Scientist: This site on a mannose/fructose/sorbose family PTS IIA component from Erysipelotrichales is mostly helical and mixes greasy side chains with acidic ones. How can a nanobody cover the first kind without leaving the second short of hydrogen bonds?

The target is: MNMEIIIMGHGHFASGLYSTLELIGGEQEHVAWIDFTEDKDMDGLLEELKETADKMSECDNVLIACDLDGGTPYKTALLYSMQHQDVEIVSGISFPFLLELSLTRDMVDDMDTLLETTMNSARTAMKRFDLSQMGM

The starting nanobody is: QVQLVESGGGLVQPGGSLRLSCVASGFFTIILLMNWFRQAPGKEREFVAGVTWFSGNTYYADSVKGRFTVSRDDAKNTVYLQMNSLKPEDTGVYYCKRPFGSLKPDLWGQGTQVTVSS

Structure prediction before any mutation:
């Protein structure tokens, strides 16, 4: 699938996740990040989102990956999606989510299949260490 | 130096089976994803199947779903492609590929020939 990924979160959530993605997965085309820092407001964040998406306009789909449901980055993504088509929004993302999505989006043509696979993997990647299960 | 070496190709009748192997050798820091591609004469390489190392998810082209299975053996740095119910249309050179992202050349094996003919 021809998809742009825009990571957006409070503080340096987005740039921090991108730095890990670049370290582990190498440089990724059509992946951008936007940090919501103290010097910004929602209008400025929305302008930055529009500019970022426009720079990657060759992609048919935009996925906006947010840190928290209901936060300003998430609300900004919602406003953007009201004015644009082919926008997906996911919140509560993790590094396993971002890694799977970035590396595999080109191998799946169905958005629902891609997101379900990626979200399910990310959910199961959050594990509590438990000595009683080492015998598996 | 890192190399990918495919093996297991051959001549098989329609409806037959083959198992391809792709062995990664040399120093790897991280293996994230291994893909199988194929190329018929005069055509471009096409995606066949893939497996992610960190999550274990498998991905298939529609043309091979239900007939092909990709798997891995982490101890041997090996990816397998089990090909069942082979058709003449599956004929081609099969390559394994390790992507390095869009800014570096992907690592490709030398390929193994699969021929499905009566």
């Amino acid at each position: 699938m021809n998809m742009e990924i825009i990571i957006m979160g409070h503080g340096h959530f987005a740039s921090g996740l991108y730095s890990t993605l670049e370290l582990i997965g190498g440089e990724q085309e059509h992946v951008a990040w936007i940090d919501f820092t103290e010097d910004k407001d929602m209008d400025g964040l929305l302008e930055e989102l529009k500019e970022t998406a426009d720079k990657m306009s060759e992609c048919d789909n935009v996925l906006i990956a947010c840190d928290l449901d209901g936060g300003t980055p998430y609300k900004t993504a919602l406003l953007y999606s009201m004015q644009h088509q082919d926008v997906e929004i996911v919140s509560g993302i993790s590094f396993p989510f971002l890694l799977e999505l970035s590396l595999t989006r080109d191998m799946v043509d169905d958005m629902d299949t891609l997101l379900e696979t990626t979200m399910n993997s990310a959910r199961t990647a959050m594990k509590r260490f438990d000595l009683s299960q080492m015998g598996m | 130096q890192v190399q990918l070496v495919e093996s297991g190709g051959g001549l098989v009748q329609p409806g037959g089976s083959l198992r391809l192997s792709c062995v990664a050798s040399g120093f790897f820091t991280i293996i994230l994803l291994m893909n199988w591609f194929r190329q018929a004469p005069g055509k471009e390489r096409e995606f066949v199947a893939g497996v992610t190392w960190f999550s274990g998810n498998t991905y298939y082209a529609d043309s091979v779903k239900g007939r092909f299975t990709v798997s891995r053996d982490d101890a041997k740095n090996t990816v397998y492609l089990q090909m069942n119910s082979l058709k003449p249309e599956d004929t081609g050179v099969y390559y394994c590929k390790r992507p390095f992202g869009s800014l570096k050349p992907d690592l490709w094996g030398q390929g193994t020939q699969v021929t499905v003919s009566s």

Colleague: Every structure and outcome here comes from prediction rather than measurement. Numbering is sequential along each chain, with no antibody scheme. Initially, binder Ser55, Asn57 and Tyr59 in CDR2 hydrogen-bond to target Glu100, while CDR1 leans on target Ile24, Leu103 and Met107.

Scientist: With that as the reference, what does Ile30Tyr+Asn57Asp+Leu103Met do?

Colleague: It is predicted to be deleterious, and no reliable pose emerges. Binder Ile30 meets target Ile24, binder Leu103 grazes target Glu27, and Asn57 hydrogen-bonds to target Glu100 and Ser121. Aspartate might repel that glutamate, though its effect isn't isolated.

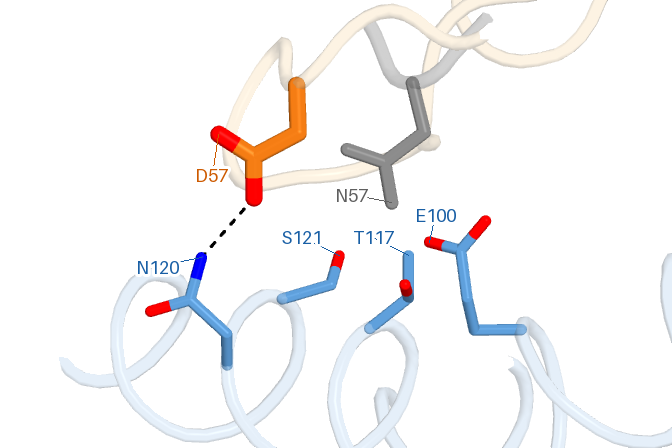
Asn57Asp is shown with the old side chain gray, the new one orange, and target Glu100, Thr117 and Ser121 blue. These views use one predicted model apiece and draw its polar contacts as dashes; the discussion ignores those that don't recur across predictions.

Scientist: And Ile30Tyr+Phe54Asn+Asn57Tyr?

Colleague: This mutant is computed to be unfavorable and cannot be placed confidently. It gives up the Phe54 ring lying against target Leu99, Glu100 and Leu103, and tyrosine may be too large to reproduce Asn57's hydrogen bonds.

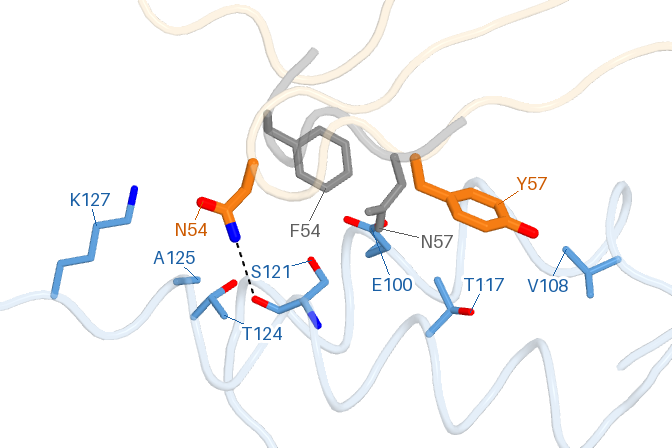
Phe54Asn+Asn57Tyr appears with target Glu100, Thr117 and Ser121.

Scientist: What about Ile30Val+Leu32Val+Tyr59Arg?

Colleague: It is predicted to be deleterious, with an uncertain pose. The valines shorten two side chains touching target Ile24. Tyr59 bonds to target Glu100 and rests against Thr104, Met107, Val108 and Thr117. Arginine could complement the acid, but probably replaces the ring poorly.

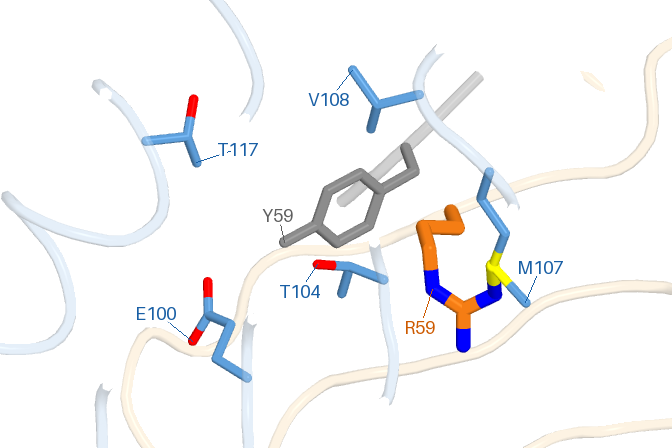
Tyr59Arg is drawn with target Glu100, Thr104, Met107, Val108 and Thr117.

Scientist: How does Thr52Val+Ser102Pro+Pro105Ile fare?

Colleague: It is computed to be favorable and becomes the reference. Val52 sits against target Glu100, which threonine only grazes. Pro102 loses serine's backbone bond to target Glu27, and position 105 still has no lasting contact. Binder Lys104 gains target Gly26, while binder Leu32 leaves target Leu103. No single mutation can take the credit.

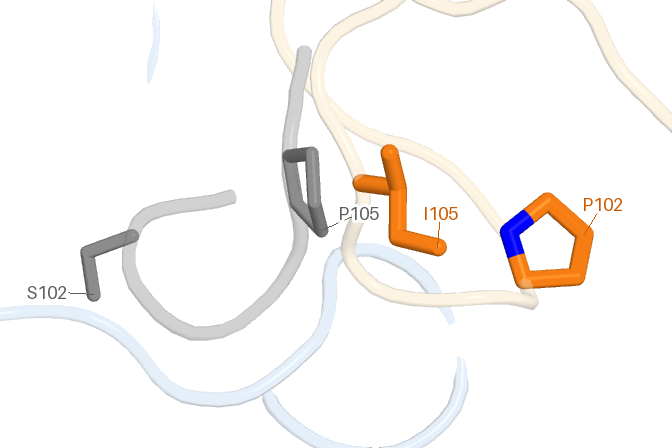
Ser102Pro+Pro105Ile is shown with the old binder overlaid on the new pose and no target residue nearby.

Scientist: And Val52Thr+Asn57His+Gly101Asn?

Colleague: That is predicted to be strongly deleterious, leaving no dependable pose. It undoes Val52, replaces the amide bridging target Glu100 and Ser121, and enlarges a glycine beside target Ile24. Both disrupted bonding and crowding are plausible.

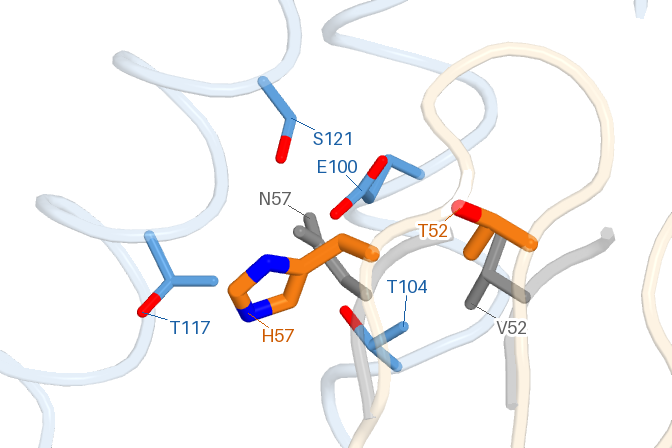
Asn57His+Val52Thr appears with target Glu100, Thr104, Thr117 and Ser121.

Scientist: What happens with Pro99Ile+Phe100Tyr+Leu103Gly+Lys104Gly in CDR3?

Colleague: The set is computed to be strongly favorable and is carried forward. Binder Phe100's packing against target Gly25, Gln28 and Leu103 gives way to Tyr100 merely brushing Ile24, and Lys104's contact goes too. Position 99 stays unengaged. However, the Gly103 backbone now hydrogen-bonds to the backbone of target Leu23 and Ile24, and Gly104 to that of Ile24. The reshaped loop apparently brings its main chain closer.

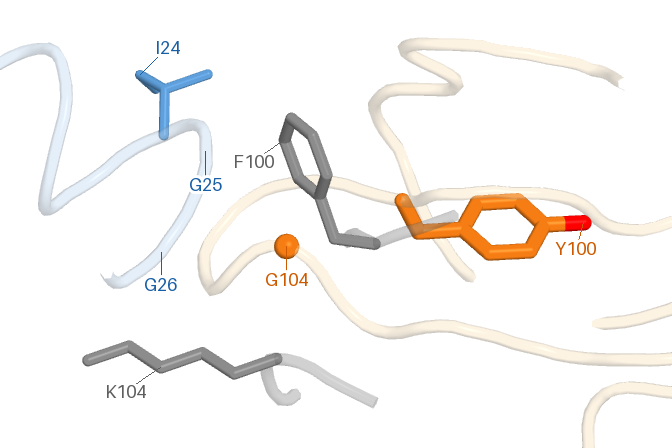
Lys104Gly+Phe100Tyr is shown by target Ile24, Gly25 and Gly26, with the old binder overlaid on the new pose.

Scientist: From there, Val52Ile+Ser55Thr+Gly104Asn?

Colleague: It is predicted to be strongly deleterious, with no trustworthy placement. Two residues contacting target Glu100 each gain a carbon, and the glycine bonded to target Ile24 gains a side chain. Either patch may lack room.

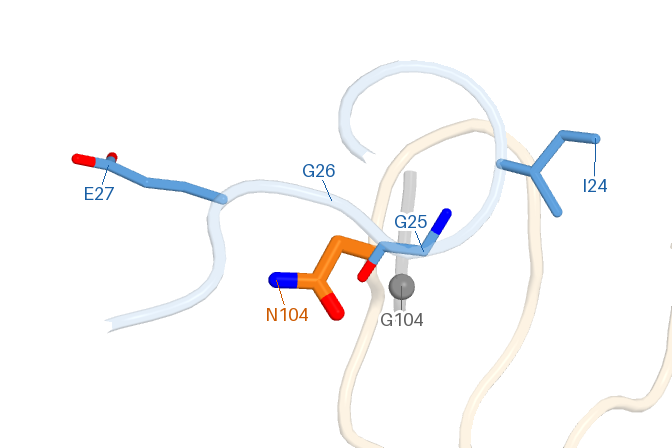
Gly104Asn appears with target Ile24, Gly25, Gly26 and Glu27.

Scientist: And Asn35Phe+Phe54His+Gly101Thr+Gly103Thr?

Colleague: This one is computed to be highly unfavorable, and its pose is unresolved. Phe35 adds bulk near target Met107, and His54 puts polarity where phenylalanine meets target Leu99 and Glu100. The branched threonines could hinder CDR3's approach to target Leu23 and Ile24.

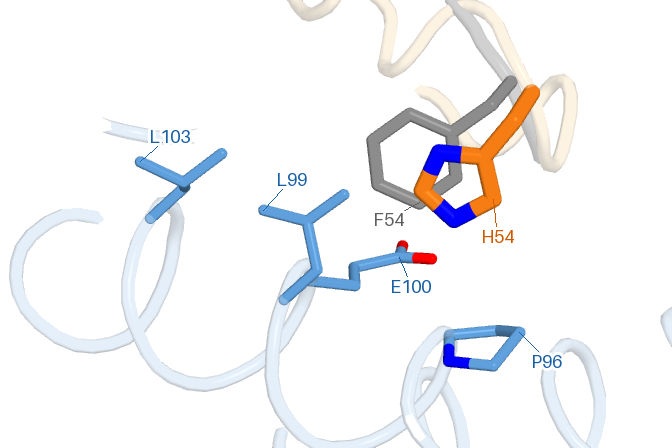
Phe54His is drawn with target Pro96, Leu99, Glu100 and Leu103.

Scientist: What of Leu33Thr+Gly101Val+Gly104Ala?

Colleague: It is predicted to be strongly deleterious. Val101 gains packing with target Ile24 and Ala104 with target Gly25, but binder positions 103 and 104 lose their backbone bonds to Ile24. Position 33 moves from target Met107 to Leu103, and binder Tyr59 also loses Met107. The added packing seems a poor trade.

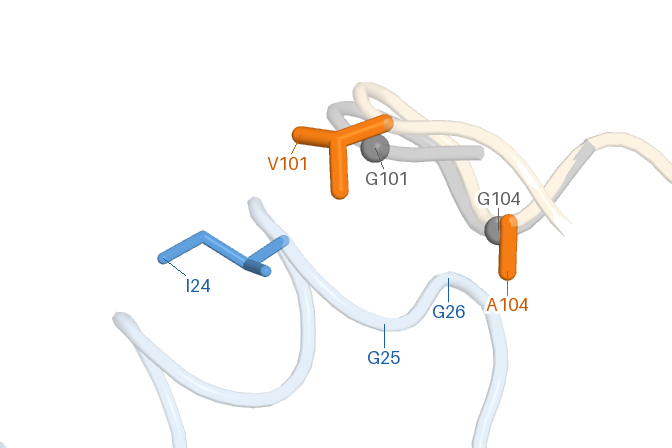
Gly104Ala+Gly101Val appears with target Ile24, Gly25 and Gly26.

Scientist: And Thr29Gly+Ile30Met+Gly101Ala?

Colleague: Predicted to be beneficial, this mutant becomes the reference. Ala101 nestles against target Ile24, which glycine only brushes. Met30 loses isoleucine's faint touch there, and position 29 remains out of contact. A methyl may fill a small gap, although all three change together.

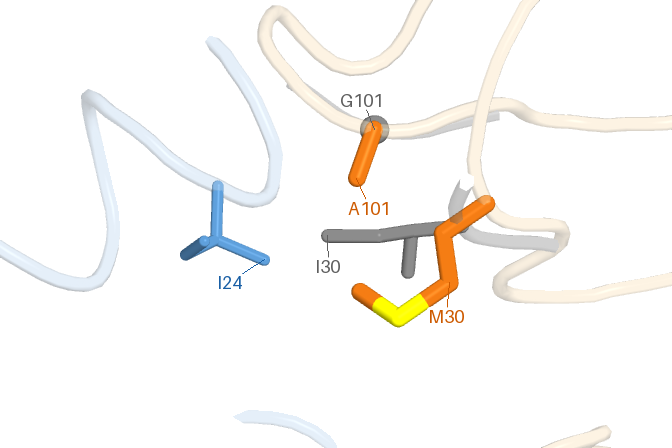
Gly101Ala+Ile30Met is shown with target Ile24.

Scientist: How about Phe28Asp+Trp53Pro+Asp106Glu?

Colleague: It is computed to be favorable and takes over as the reference. None of these positions steadily touches the target before or after, so the contacts don't explain the gain.

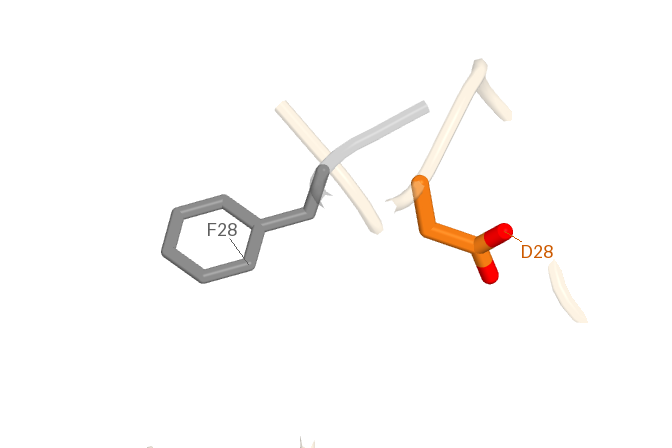
Phe28Asp is shown with no target residue close enough to draw.

Scientist: And Asn35Leu+Val52Phe+Phe54Tyr+Gly103Ser?

Colleague: The combination is predicted to be neutral, so the reference stays. Leu35 gains packing with target Met107. Phe52 covers target Leu99 and Glu100, perhaps compensating as Tyr54 moves to target Pro96. Ser103 keeps both backbone bonds, so they don't require glycine there, while Asn57 loses a bond to target Thr117's backbone.

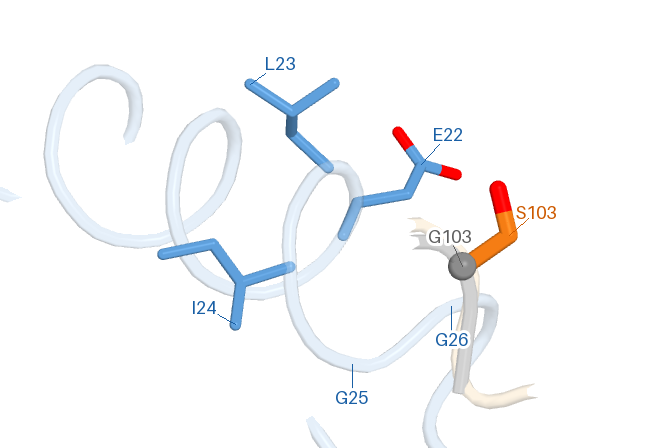
Gly103Ser appears with target Glu22 through Gly26.

Scientist: What does Leu32Tyr+Tyr59Phe+Gly104Gln do?

Colleague: It is computed to be strongly unfavorable, without a credible pose. Phe59 lacks the hydroxyl that bonds to target Glu100, while the other two mutations enlarge residues contacting target Ile24. Any of them could contribute.

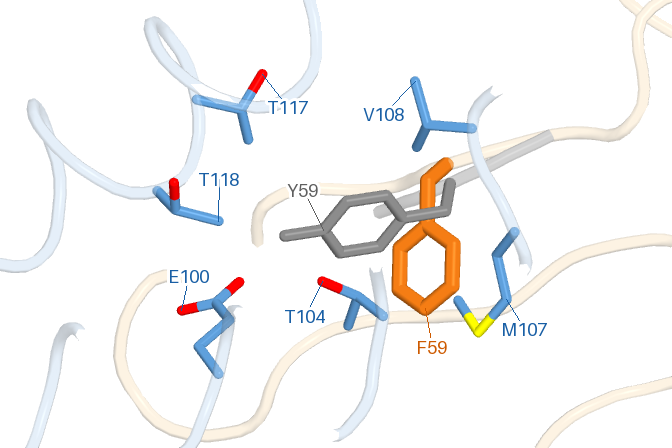
Tyr59Phe is overlaid on the reference pose near target Glu100, Thr104, Met107 and Thr117.

Scientist: And Asp28Asn+Ile31Pro+Ile105Val?

Colleague: That mutant is predicted to be highly deleterious. These positions have no stable contacts in either version, yet the pose shifts. Binder Phe54 leaves target Leu99 and Glu100 for Ile24, binder Leu33 swaps target Met107 for Leu103, and binder Pro53 reaches target Leu99. Pro31 might reshape CDR1, but the contacts don't establish a cause.

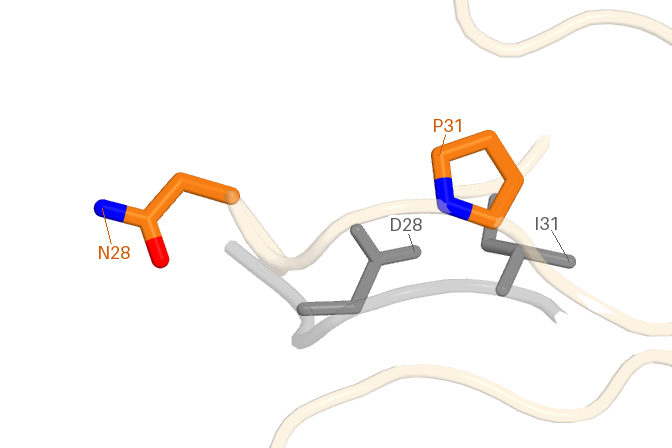
Ile31Pro+Asp28Asn is shown with the old binder overlaid on the new pose and no target residue nearby.

Scientist: What about Leu33Ile+Val52Tyr+Tyr59His+Ala101Asp?

Colleague: It is computed to be very unfavorable. Ile33 adds target Leu103 and Tyr52 adds target Thr104, but His59 loses the Glu100 bond and Thr117 contact. Binder Phe54 and Asn57 also lose packing against Glu100. Asp101 still meets target Ile24, probably a costly setting for a charge.

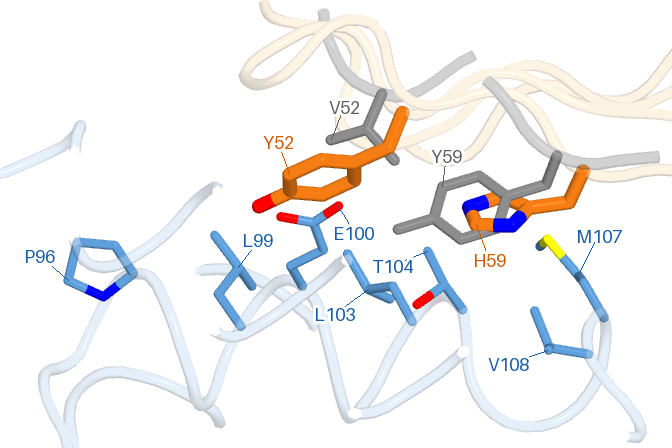
Tyr59His+Val52Tyr appears with target Glu100, Thr104, Met107 and Val108.

Scientist: And Leu33Gln+Phe54Pro+Gly103Arg?

Colleague: This is predicted to be strongly deleterious. Gln33 trades target Met107 for packing against target Leu103 and a bond to its backbone. Arg103 keeps glycine's backbone bonds and adds packing with target Leu23. Pro54 loses phenylalanine's contacts, and Asn57 loses some with target Glu100 and Thr117, suggesting damage in CDR2.

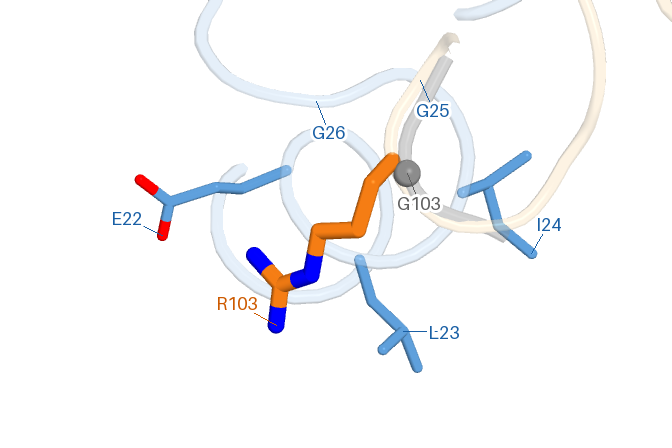
Gly103Arg is drawn with target Glu22 through Gly26.

Scientist: Which design comes out best overall?

Colleague: The reference reached with Phe28Asp+Trp53Pro+Asp106Glu, which also carries the three earlier accepted sets. It is computed to be far more favorable than the start, with a confidently modelled interface.

Its sequence is: QVQLVESGGGLVQPGGSLRLSCVASGFDGMILLMNWFRQAPGKEREFVAGVVPFSGNTYYADSVKGRFTVSRDDAKNTVYLQMNSLKPEDTGVYYCKRIYAPGGIELWGQGTQVTVSS

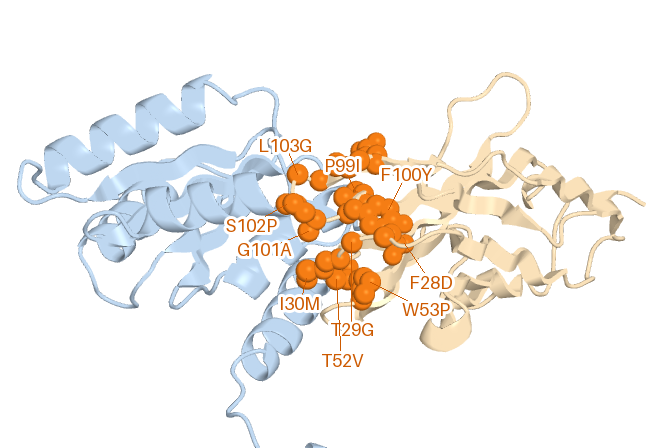
The final complex has the target pale blue, the binder pale orange, and side chains differing from the start as orange spheres.

Scientist: So what does this target want from a binder?

Colleague: The predictions favor neutral hydrogen-bond donors around target Glu100, supplied by Ser55, Asn57 and Tyr59, with an aromatic ring such as Phe54 over target Leu99. They favor hydrophobic cover for target Met107 from Leu33, Phe47 and Tyr59, and for target Ile24 from Leu32 and a small Ala101. In CDR3, they favor backbone pairing with target Leu23 and Ile24, using glycine at binder 104 and glycine or perhaps serine at 103.

With the caution that every mutation comes in a group, they argue against replacing the CDR2 donors, putting bulk or charge at binder 101, and sacrificing backbone hydrogen bonds for extra packing.